Student: What is the target?

Tutor: It is an anti-sigma factor antagonist from Phycisphaerales, possibly a single domain of it. The site centres on its C-terminal helix and the neighbouring loops and strands.

Student: The target sequence is: MQMQVIDRPDGLTQIKLIGSLDIGGTGEIDMKFQGAVTSAREHAIVDMTEVDFISSLGMRIFVESAKALKRTDHKLILVGCNANVKTALNHARLEQLMELVDSEEDAMAVLA

The starting nanobody is: QVQLVESGGGSVQAGGSLRLSCAASGYTLGRYVMAWFRQAPGKGDERVAVISISKGKTNYADSVKGRFTISQDNAKNTVYLQMNSLKPEDTALYYCASYSFSGSILETVNWGQGTQVTVSS

The predicted pose of the binder on its target:
Amino acid sequence: MQMQVIDRPDGLTQIKLIGSLDIGGTGEIDMKFQGAVTSAREHAIVDMTEVDFISSLGMRIFVESAKALKRTDHKLILVGCNANVKTALNHARLEQLMELVDSEEDAMAVLA
Amino acid sequence: QVQLVESGGGSVQAGGSLRLSCAASGYTLGRYVMAWFRQAPGKGDERVAVISISKGKTNYADSVKGRFTISQDNAKNTVYLQMNSLKPEDTALYYCASYSFSGSILETVNWGQGTQVTVSS
Repeated sequence: MQMQVIDRPDGLTQIKLIGSLDIGGTGEIDMKFQGAVTSAREHAIVDMTEVDFISSLGMRIFVESAKALKRTDHKLILVGCNANVKTALNHARLEQLMELVDSEEDAMAVLA
Repeated sequence: QVQLVESGGGSVQAGGSLRLSCAASGYTLGRYVMAWFRQAPGKGDERVAVISISKGKTNYADSVKGRFTISQDNAKNTVYLQMNSLKPEDTALYYCASYSFSGSILETVNWGQGTQVTVSS
């Protein structure tokens, strides 16, 4: 699992995840992801287009980050989840805590 | 290349209204998001309103929700910000931004020069 922080010209937090959010992959990025998302005090966009799989542990990281962001009225937005990942997130009812969108254009439309 | 020109700023008393315009030229077929930002003296930039041009979806900052309305006129390549019930704290330089995408990826953000809004008590 790789994590990249993407520079944005508008100051929003953007993170790209590459690989599998299984137990091992989640453990590799857990602290780095939480730090990048919560320290910015800003909406967070997570590019999921190259994420193959998500475990319950991977989902917990997103739940914790979404709750932390909500305390400062900020959103967690997951962009481009594949069908399997989206199904897993919807089964866990995580669409109630975070925004699942298909593109960055859609991500921008839900931000204000 | 997208060029943005804001207009409609000025001075108004508290409770008044203004309508800002952001005219875009050099627009190409594709997906765009337009946003209004403001910068008050001594404060950082605040994104106050957003519109997806292709989908018509809008969103607002809590500080302006219910008072400001963003809209578009695609025939004129123009986005508007209707500002009602203005307060002194709305005093700021207002500027628009255009988000251009290549596929699903943000390619560029283009900024306008801004138009000053001053609200006196």

How should I read the results?

Tutor: All structures and binding outcomes here are computed, not measured. Numbering runs sequentially along each chain, without an antibody scheme. Substitutions are always in the binder, and each variant is compared with the parent sequence, the best design so far.

Student: What does p.Lys55Ser/p.Asn59Arg do in CDR2?

Tutor: It ranks far worse, with no reliable pose. In the parent, Lys55 forms a salt bridge with target Asp106, and Asn59 hydrogen-bonds to the backbone of target Ala109 and Val110. Serine lacks the charge and arginine is much longer, so either could be responsible.

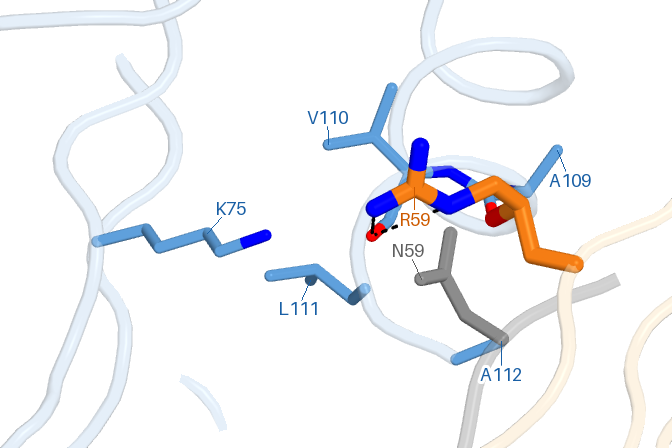
Close-up of p.Asn59Arg near target Ala109 to Ala112, with the old side chain gray, the new one orange and the target blue. Each close-up shows one of several predicted models, with close polar atoms joined by dashes; the discussion ignores those that don't recur across predictions.

Student: And p.Arg31His/p.Asn59Tyr?

Tutor: It also scores far below the parent and cannot be placed confidently. Arg31 in CDR1 pairs with target Glu105, a salt bridge that the shorter, mostly neutral histidine is unlikely to keep. Tyrosine may also crowd the helix end.

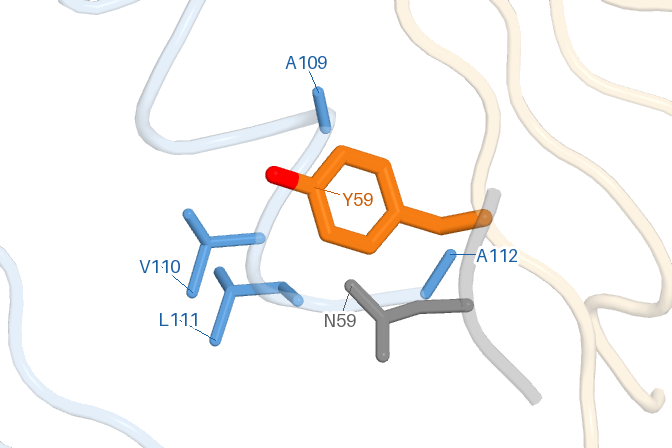
Close-up of p.Asn59Tyr with target Ala109 to Ala112.

Student: What about p.Ile105Phe in CDR3?

Tutor: The modelled interaction gets stronger. Isoleucine only grazes target Glu104, whereas phenylalanine rests against target Asp47, Thr49, Val79 and Glu104. The ring probably covers surface that isoleucine cannot reach, outweighing Asn59's lost hydrogen bond to target Val110. This becomes the parent sequence.

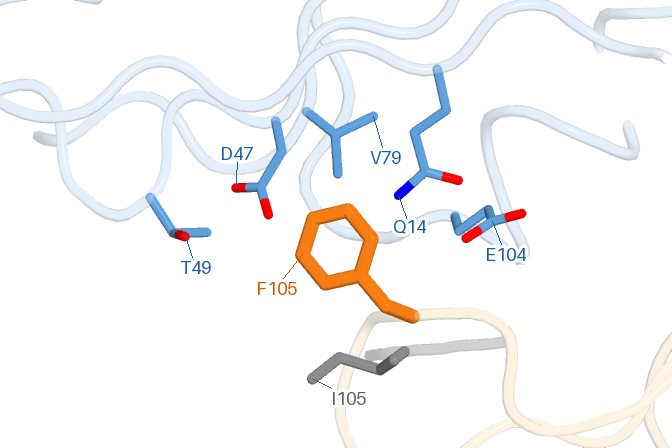
Close-up of p.Ile105Phe with target Gln14, Asp47, Thr49, Val79 and Glu104.

Student: How does p.Val50Tyr/p.Ser52Tyr fare?

Tutor: It is predicted to bind far more weakly, and no dependable pose emerges. In CDR2, Val50 touches target Ala112 and Ser52 hydrogen-bonds to target Glu105. Two large rings probably do not fit so close to the helix.

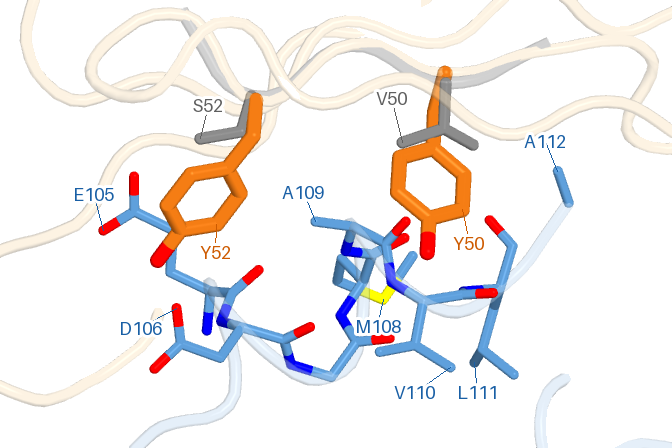
Close-up of p.Val50Tyr/p.Ser52Tyr, overlaid on the parent's pose, with target Glu105 to Ala112.

Student: And p.Ser52Thr/p.Thr58Ile, in the same loop?

Tutor: It ranks about level, so the parent stays. Position 52 trades its hydrogen bond to target Glu105 for contact with target Ala109, plausibly through threonine's methyl group. Position 58 loses its faint contact with that alanine.

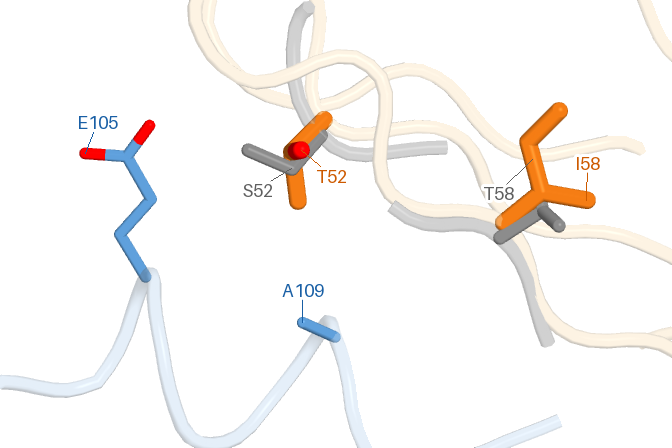
Close-up of p.Ser52Thr/p.Thr58Ile with target Glu105 and Ala109.

Student: What happens with p.Val109Phe in CDR3?

Tutor: Predicted affinity is essentially unchanged, and the parent stays. Valine touches target Pro9, and phenylalanine reaches target Asp10 too. Binder Trp111 loses its own contact with Asp10, so this may be mostly an exchange, despite added contacts from binder Arg31 and Arg47.

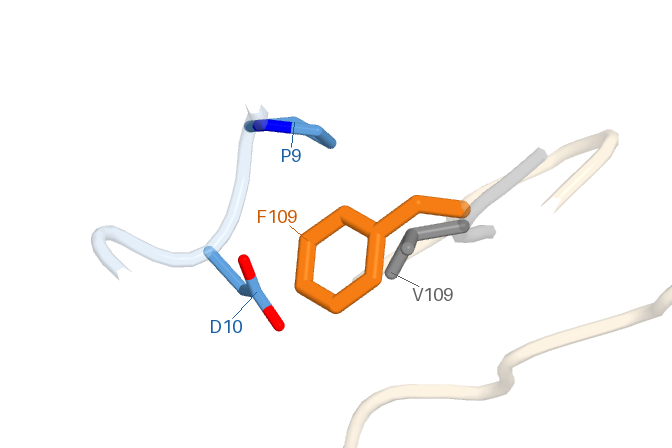
Close-up of p.Val109Phe with target Pro9 and Asp10.

Student: What about p.Ser52Thr/p.Ser104Ile?

Tutor: The pair is expected to enhance affinity and becomes the parent sequence. Thr52 again swaps target Glu105 for Ala109, and Asn59 regains its hydrogen bond to target Val110. In CDR3, Ile104 keeps serine's contact with target Ser103 and its backbone hydrogen bond with target Glu104. Thr52 brought no gain alongside Ile58, which hints at Ile104, but nothing isolates it.

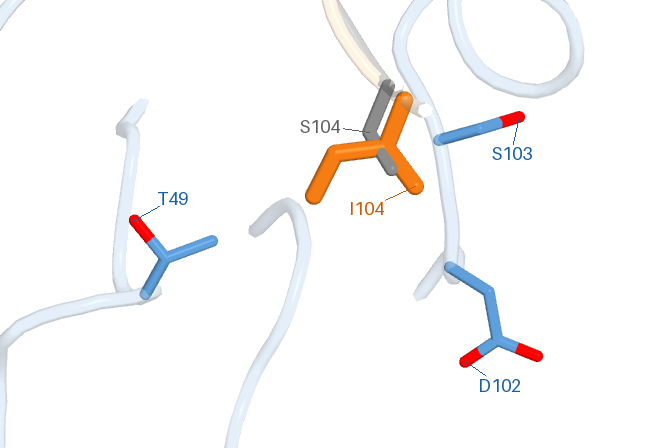
Close-up of p.Ser104Ile with target Thr49, Asp102 and Ser103.

Student: How does p.Ser54Ala/p.Phe101Trp compare?

Tutor: It scores below the parent. Alanine in CDR2 lacks the hydroxyl that bonds to target Glu105. Trp101 in CDR3 keeps phenylalanine's contacts with target Glu104 and Glu105 and adds Met108. The lost hydrogen bond may outweigh that addition, or the larger ring may itself be a cost.

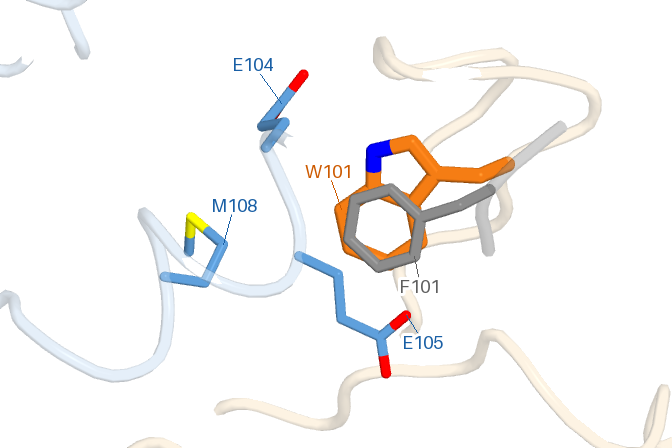
Close-up of p.Phe101Trp with target Glu104, Glu105 and Met108.

Student: And p.Tyr99Trp/p.Phe101Met in CDR3?

Tutor: The modelled interaction gets much weaker, leaving the pose uncertain. Tyr99 hydrogen-bonds to target Asp10 and lies against target Met108, while Phe101 covers target Glu104 and Glu105. Losing the hydroxyl of one and the flat ring of the other could loosen the loop's fit.

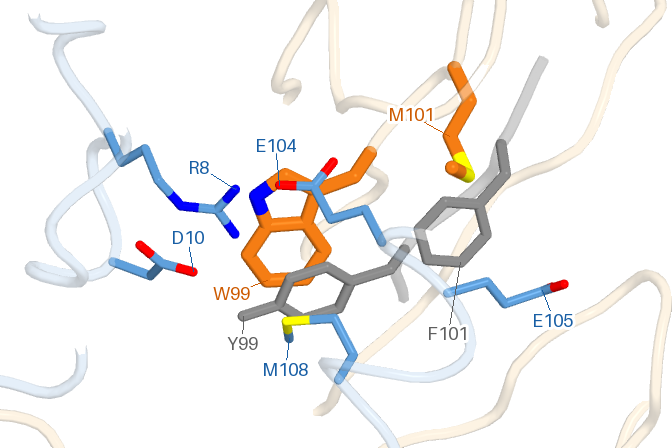
Close-up of p.Tyr99Trp/p.Phe101Met with target Arg8, Asp10, Glu104, Glu105 and Met108.

Student: What does p.Thr108Ser do?

Tutor: It scores about the same and is not kept. Neither side chain at this CDR3 position touches the target consistently. A salt bridge appears between binder Arg47 and target Glu42, without evident benefit.

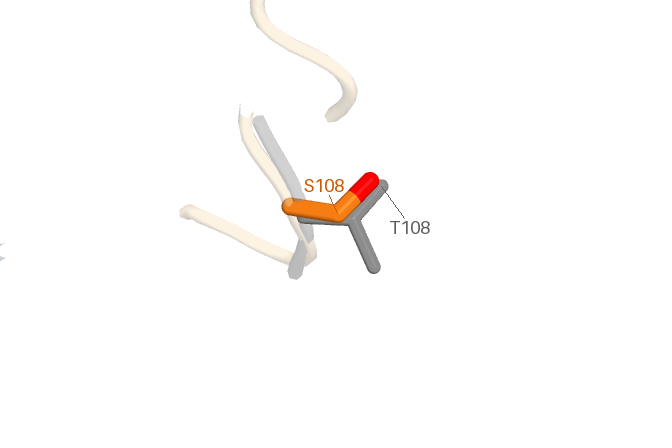
Close-up of p.Thr108Ser, with no target residue near enough to draw.

Student: What about p.Ile104Pro/p.Phe105Trp?

Tutor: This pair is expected to reduce affinity. Proline preserves the contact with target Ser103 and the backbone bond with target Glu104. Tryptophan keeps target Asp47 and Glu104 but touches Val79 instead of Thr49. Such similar contacts do not explain the drop, though proline might strain the loop.

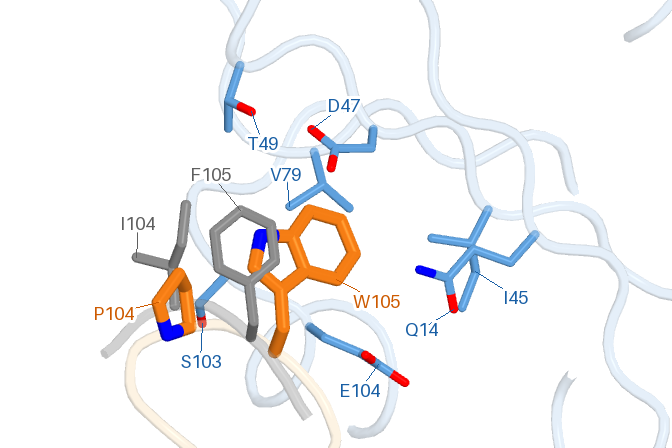
Close-up of p.Ile104Pro/p.Phe105Trp with target Asp47, Thr49, Val79, Ser103 and Glu104.

Student: And p.Asn59Phe/p.Phe105His?

Tutor: It ranks far worse, without a trustworthy pose. Phenylalanine cannot make Asn59's hydrogen bonds to the backbone of target Ala109 and Val110. Histidine offers a smaller, more polar ring where Phe105 meets target Asp47, Thr49 and Glu104. Either could matter.

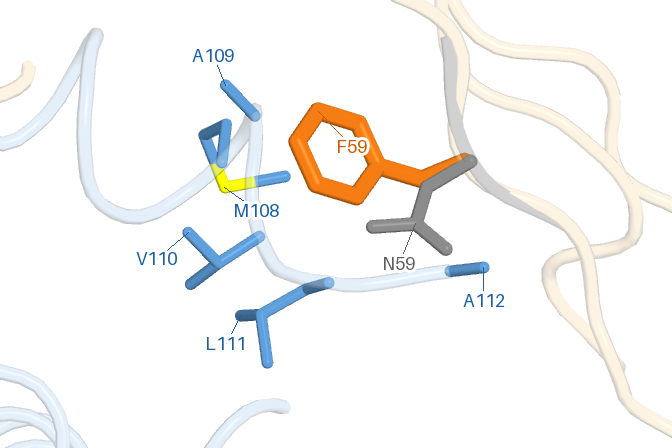
Close-up of p.Asn59Phe, overlaid on the parent's pose, with target Met108 to Ala112.

Student: How does p.Phe101His/p.Phe105Ser fare?

Tutor: Predicted binding is much weaker, and the pose is unresolved. Both phenylalanines lie against target Glu104, with Phe101 also covering target Glu105, and Phe105 target Asp47 and Thr49. Smaller polar replacements probably bury too little surface, even at this acidic site.

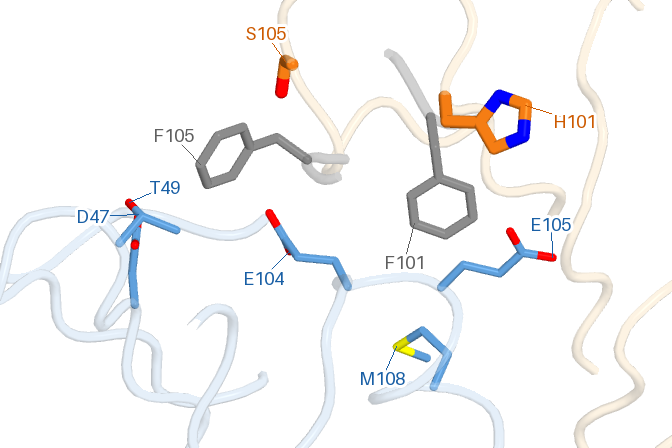
Close-up of p.Phe101His/p.Phe105Ser, overlaid on the parent's pose, with target Asp47, Thr49, Glu104, Glu105 and Met108.

Student: What happens with p.Ile53Leu/p.Ile104Arg?

Tutor: It ranks level with the parent, which stays. Position 53 in CDR2 makes no lasting contact either way. Arg104 keeps isoleucine's contacts, touches target Thr49 and hydrogen-bonds to the backbone of target Asp102. The cost of immobilizing a long, charged side chain may cancel those additions.

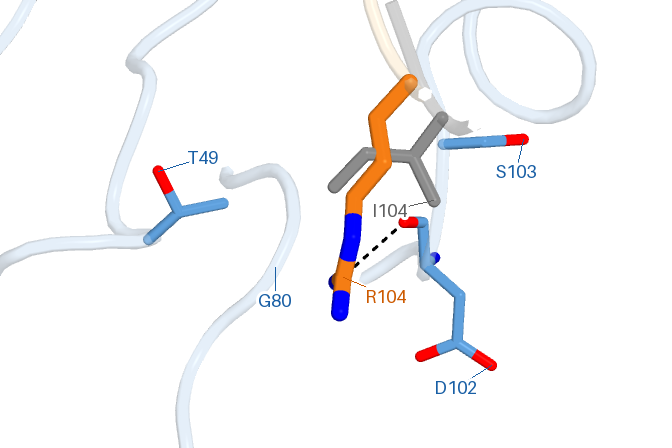
Close-up of p.Ile104Arg with target Thr49, Gly80, Asp102 and Ser103.

Student: What about p.Leu29Phe/p.Val109Phe?

Tutor: This variant is predicted to bind more tightly and becomes the parent sequence. Phe109 again touches target Pro9 and Asp10 as binder Trp111 loses contact. Binder Arg47, Asn59 and Ile104 gain contacts with target Met108, Ala109 and Thr49, respectively. Position 29 in CDR1 has no steady contact before or after. Since Phe109 alone was neutral in an earlier parent, Phe29 may help indirectly, or the intervening substitutions may matter.

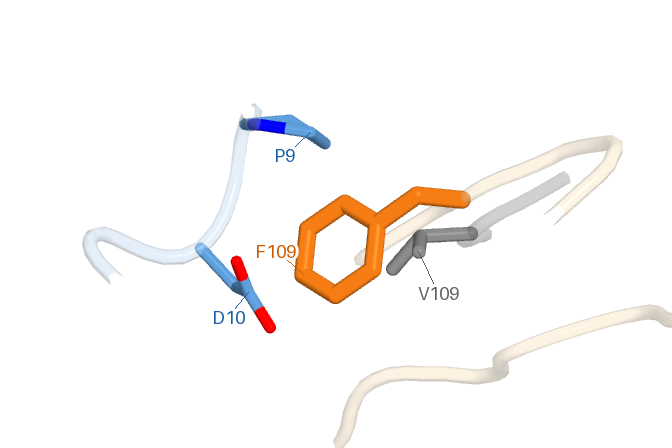
Close-up of p.Val109Phe with target Pro9 and Asp10.

Student: And p.Phe105Tyr/p.Leu106Tyr in CDR3?

Tutor: It scores far below the parent. Tyr105 gains a hydrogen bond to target Asp47 but loses target Gln14. Tyr106 retains leucine's contact with target Pro9 and backbone bond to target Glu104, and adds contact with the side of the site at target Arg8 and with Glu104. The contacts do not account for so large a fall; crowding or the cost of burying hydroxyls might.

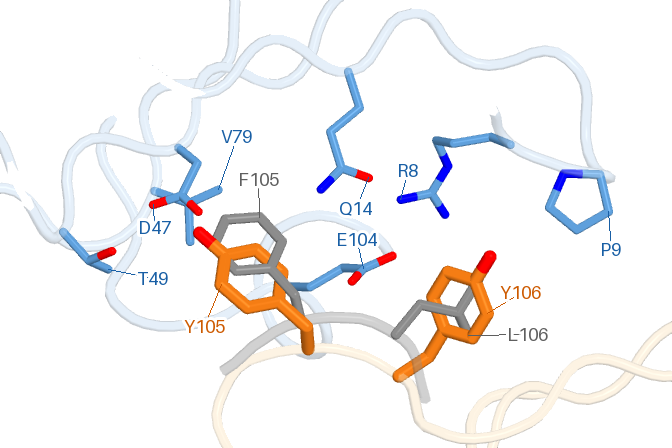
Close-up of p.Phe105Tyr/p.Leu106Tyr with target Arg8, Pro9, Gln14, Asp47, Val79 and Glu104.

Student: What does p.Val33Trp/p.Ile104Phe do?

Tutor: It is expected to reduce affinity sharply, and no convincing pose is found. Val33 in CDR1 sits against target Glu105 and Met108, where tryptophan may not fit. Ile104 touches target Thr49 and Ser103, and a rigid ring there could also interfere.

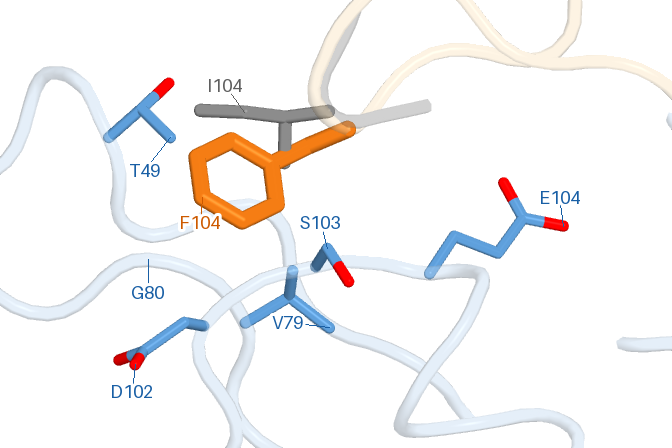
Close-up of p.Ile104Phe, overlaid on the parent's pose, with target Thr49, Val79, Asp102, Ser103 and Glu104.

Student: And p.Ile104Asn/p.Phe105Arg?

Tutor: The modelled interaction gets far weaker. Asn104 keeps only the contact with target Ser103, losing target Thr49 and the backbone bond with target Glu104. Arg105 gives up the ring's contacts and lies near target Lys16, whose like charge probably repels it.

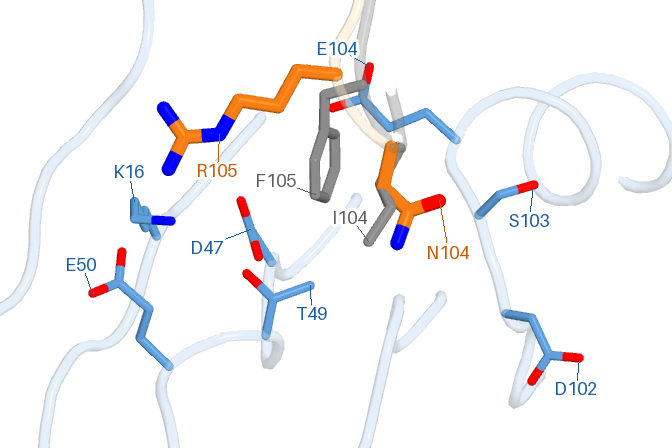
Close-up of p.Ile104Asn/p.Phe105Arg with target Lys16, Asp47, Thr49, Ser103 and Glu104.

Student: Which design is best overall?

Tutor: The one carrying p.Leu29Phe/p.Ser52Thr/p.Ser104Ile/p.Ile105Phe/p.Val109Phe. It ranks far better than the start, although its predicted interface is only moderately confident.

Its sequence is: QVQLVESGGGSVQAGGSLRLSCAASGYTFGRYVMAWFRQAPGKGDERVAVITISKGKTNYADSVKGRFTISQDNAKNTVYLQMNSLKPEDTALYYCASYSFSGIFLETFNWGQGTQVTVSS

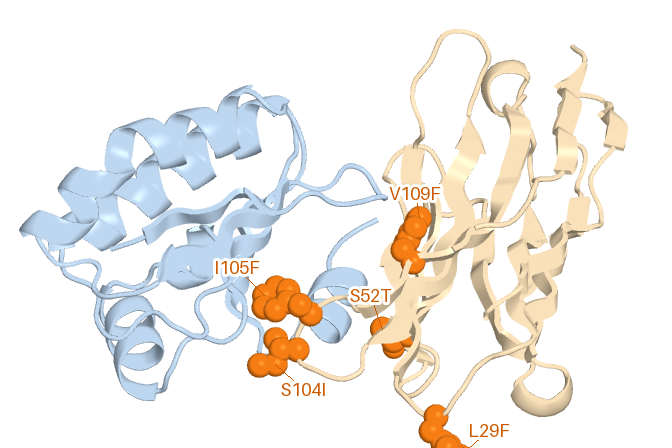
The final complex, with the target pale blue, the binder pale orange and side chains differing from the start as orange spheres.

Student: So what does this target want from a binder?

Tutor: The predictions favor polar partners along the target's helix: binder Arg31 and Ser54 for Glu105, Lys55 for Asp106, and Asn59 for the backbone at the helix end. They favor compact side chains at binder positions 33, 50 and 52.

In CDR3 they favor Tyr99 for target Asp10, Phe101 over the helix's glutamates, and backbone bonds from binder 104 and 106 to target Glu104. Position 104 accepts isoleucine or arginine, and Phe109 by target Pro9 is favored in company with Phe29. The clearest preference is Phe105, against target Gln14, Asp47, Val79 and Glu104.

They disfavor extra bulk against the helix, removal of its polar partners, and polar or charged replacements for Phe105. Those cautions come from paired substitutions, so each position's share remains uncertain.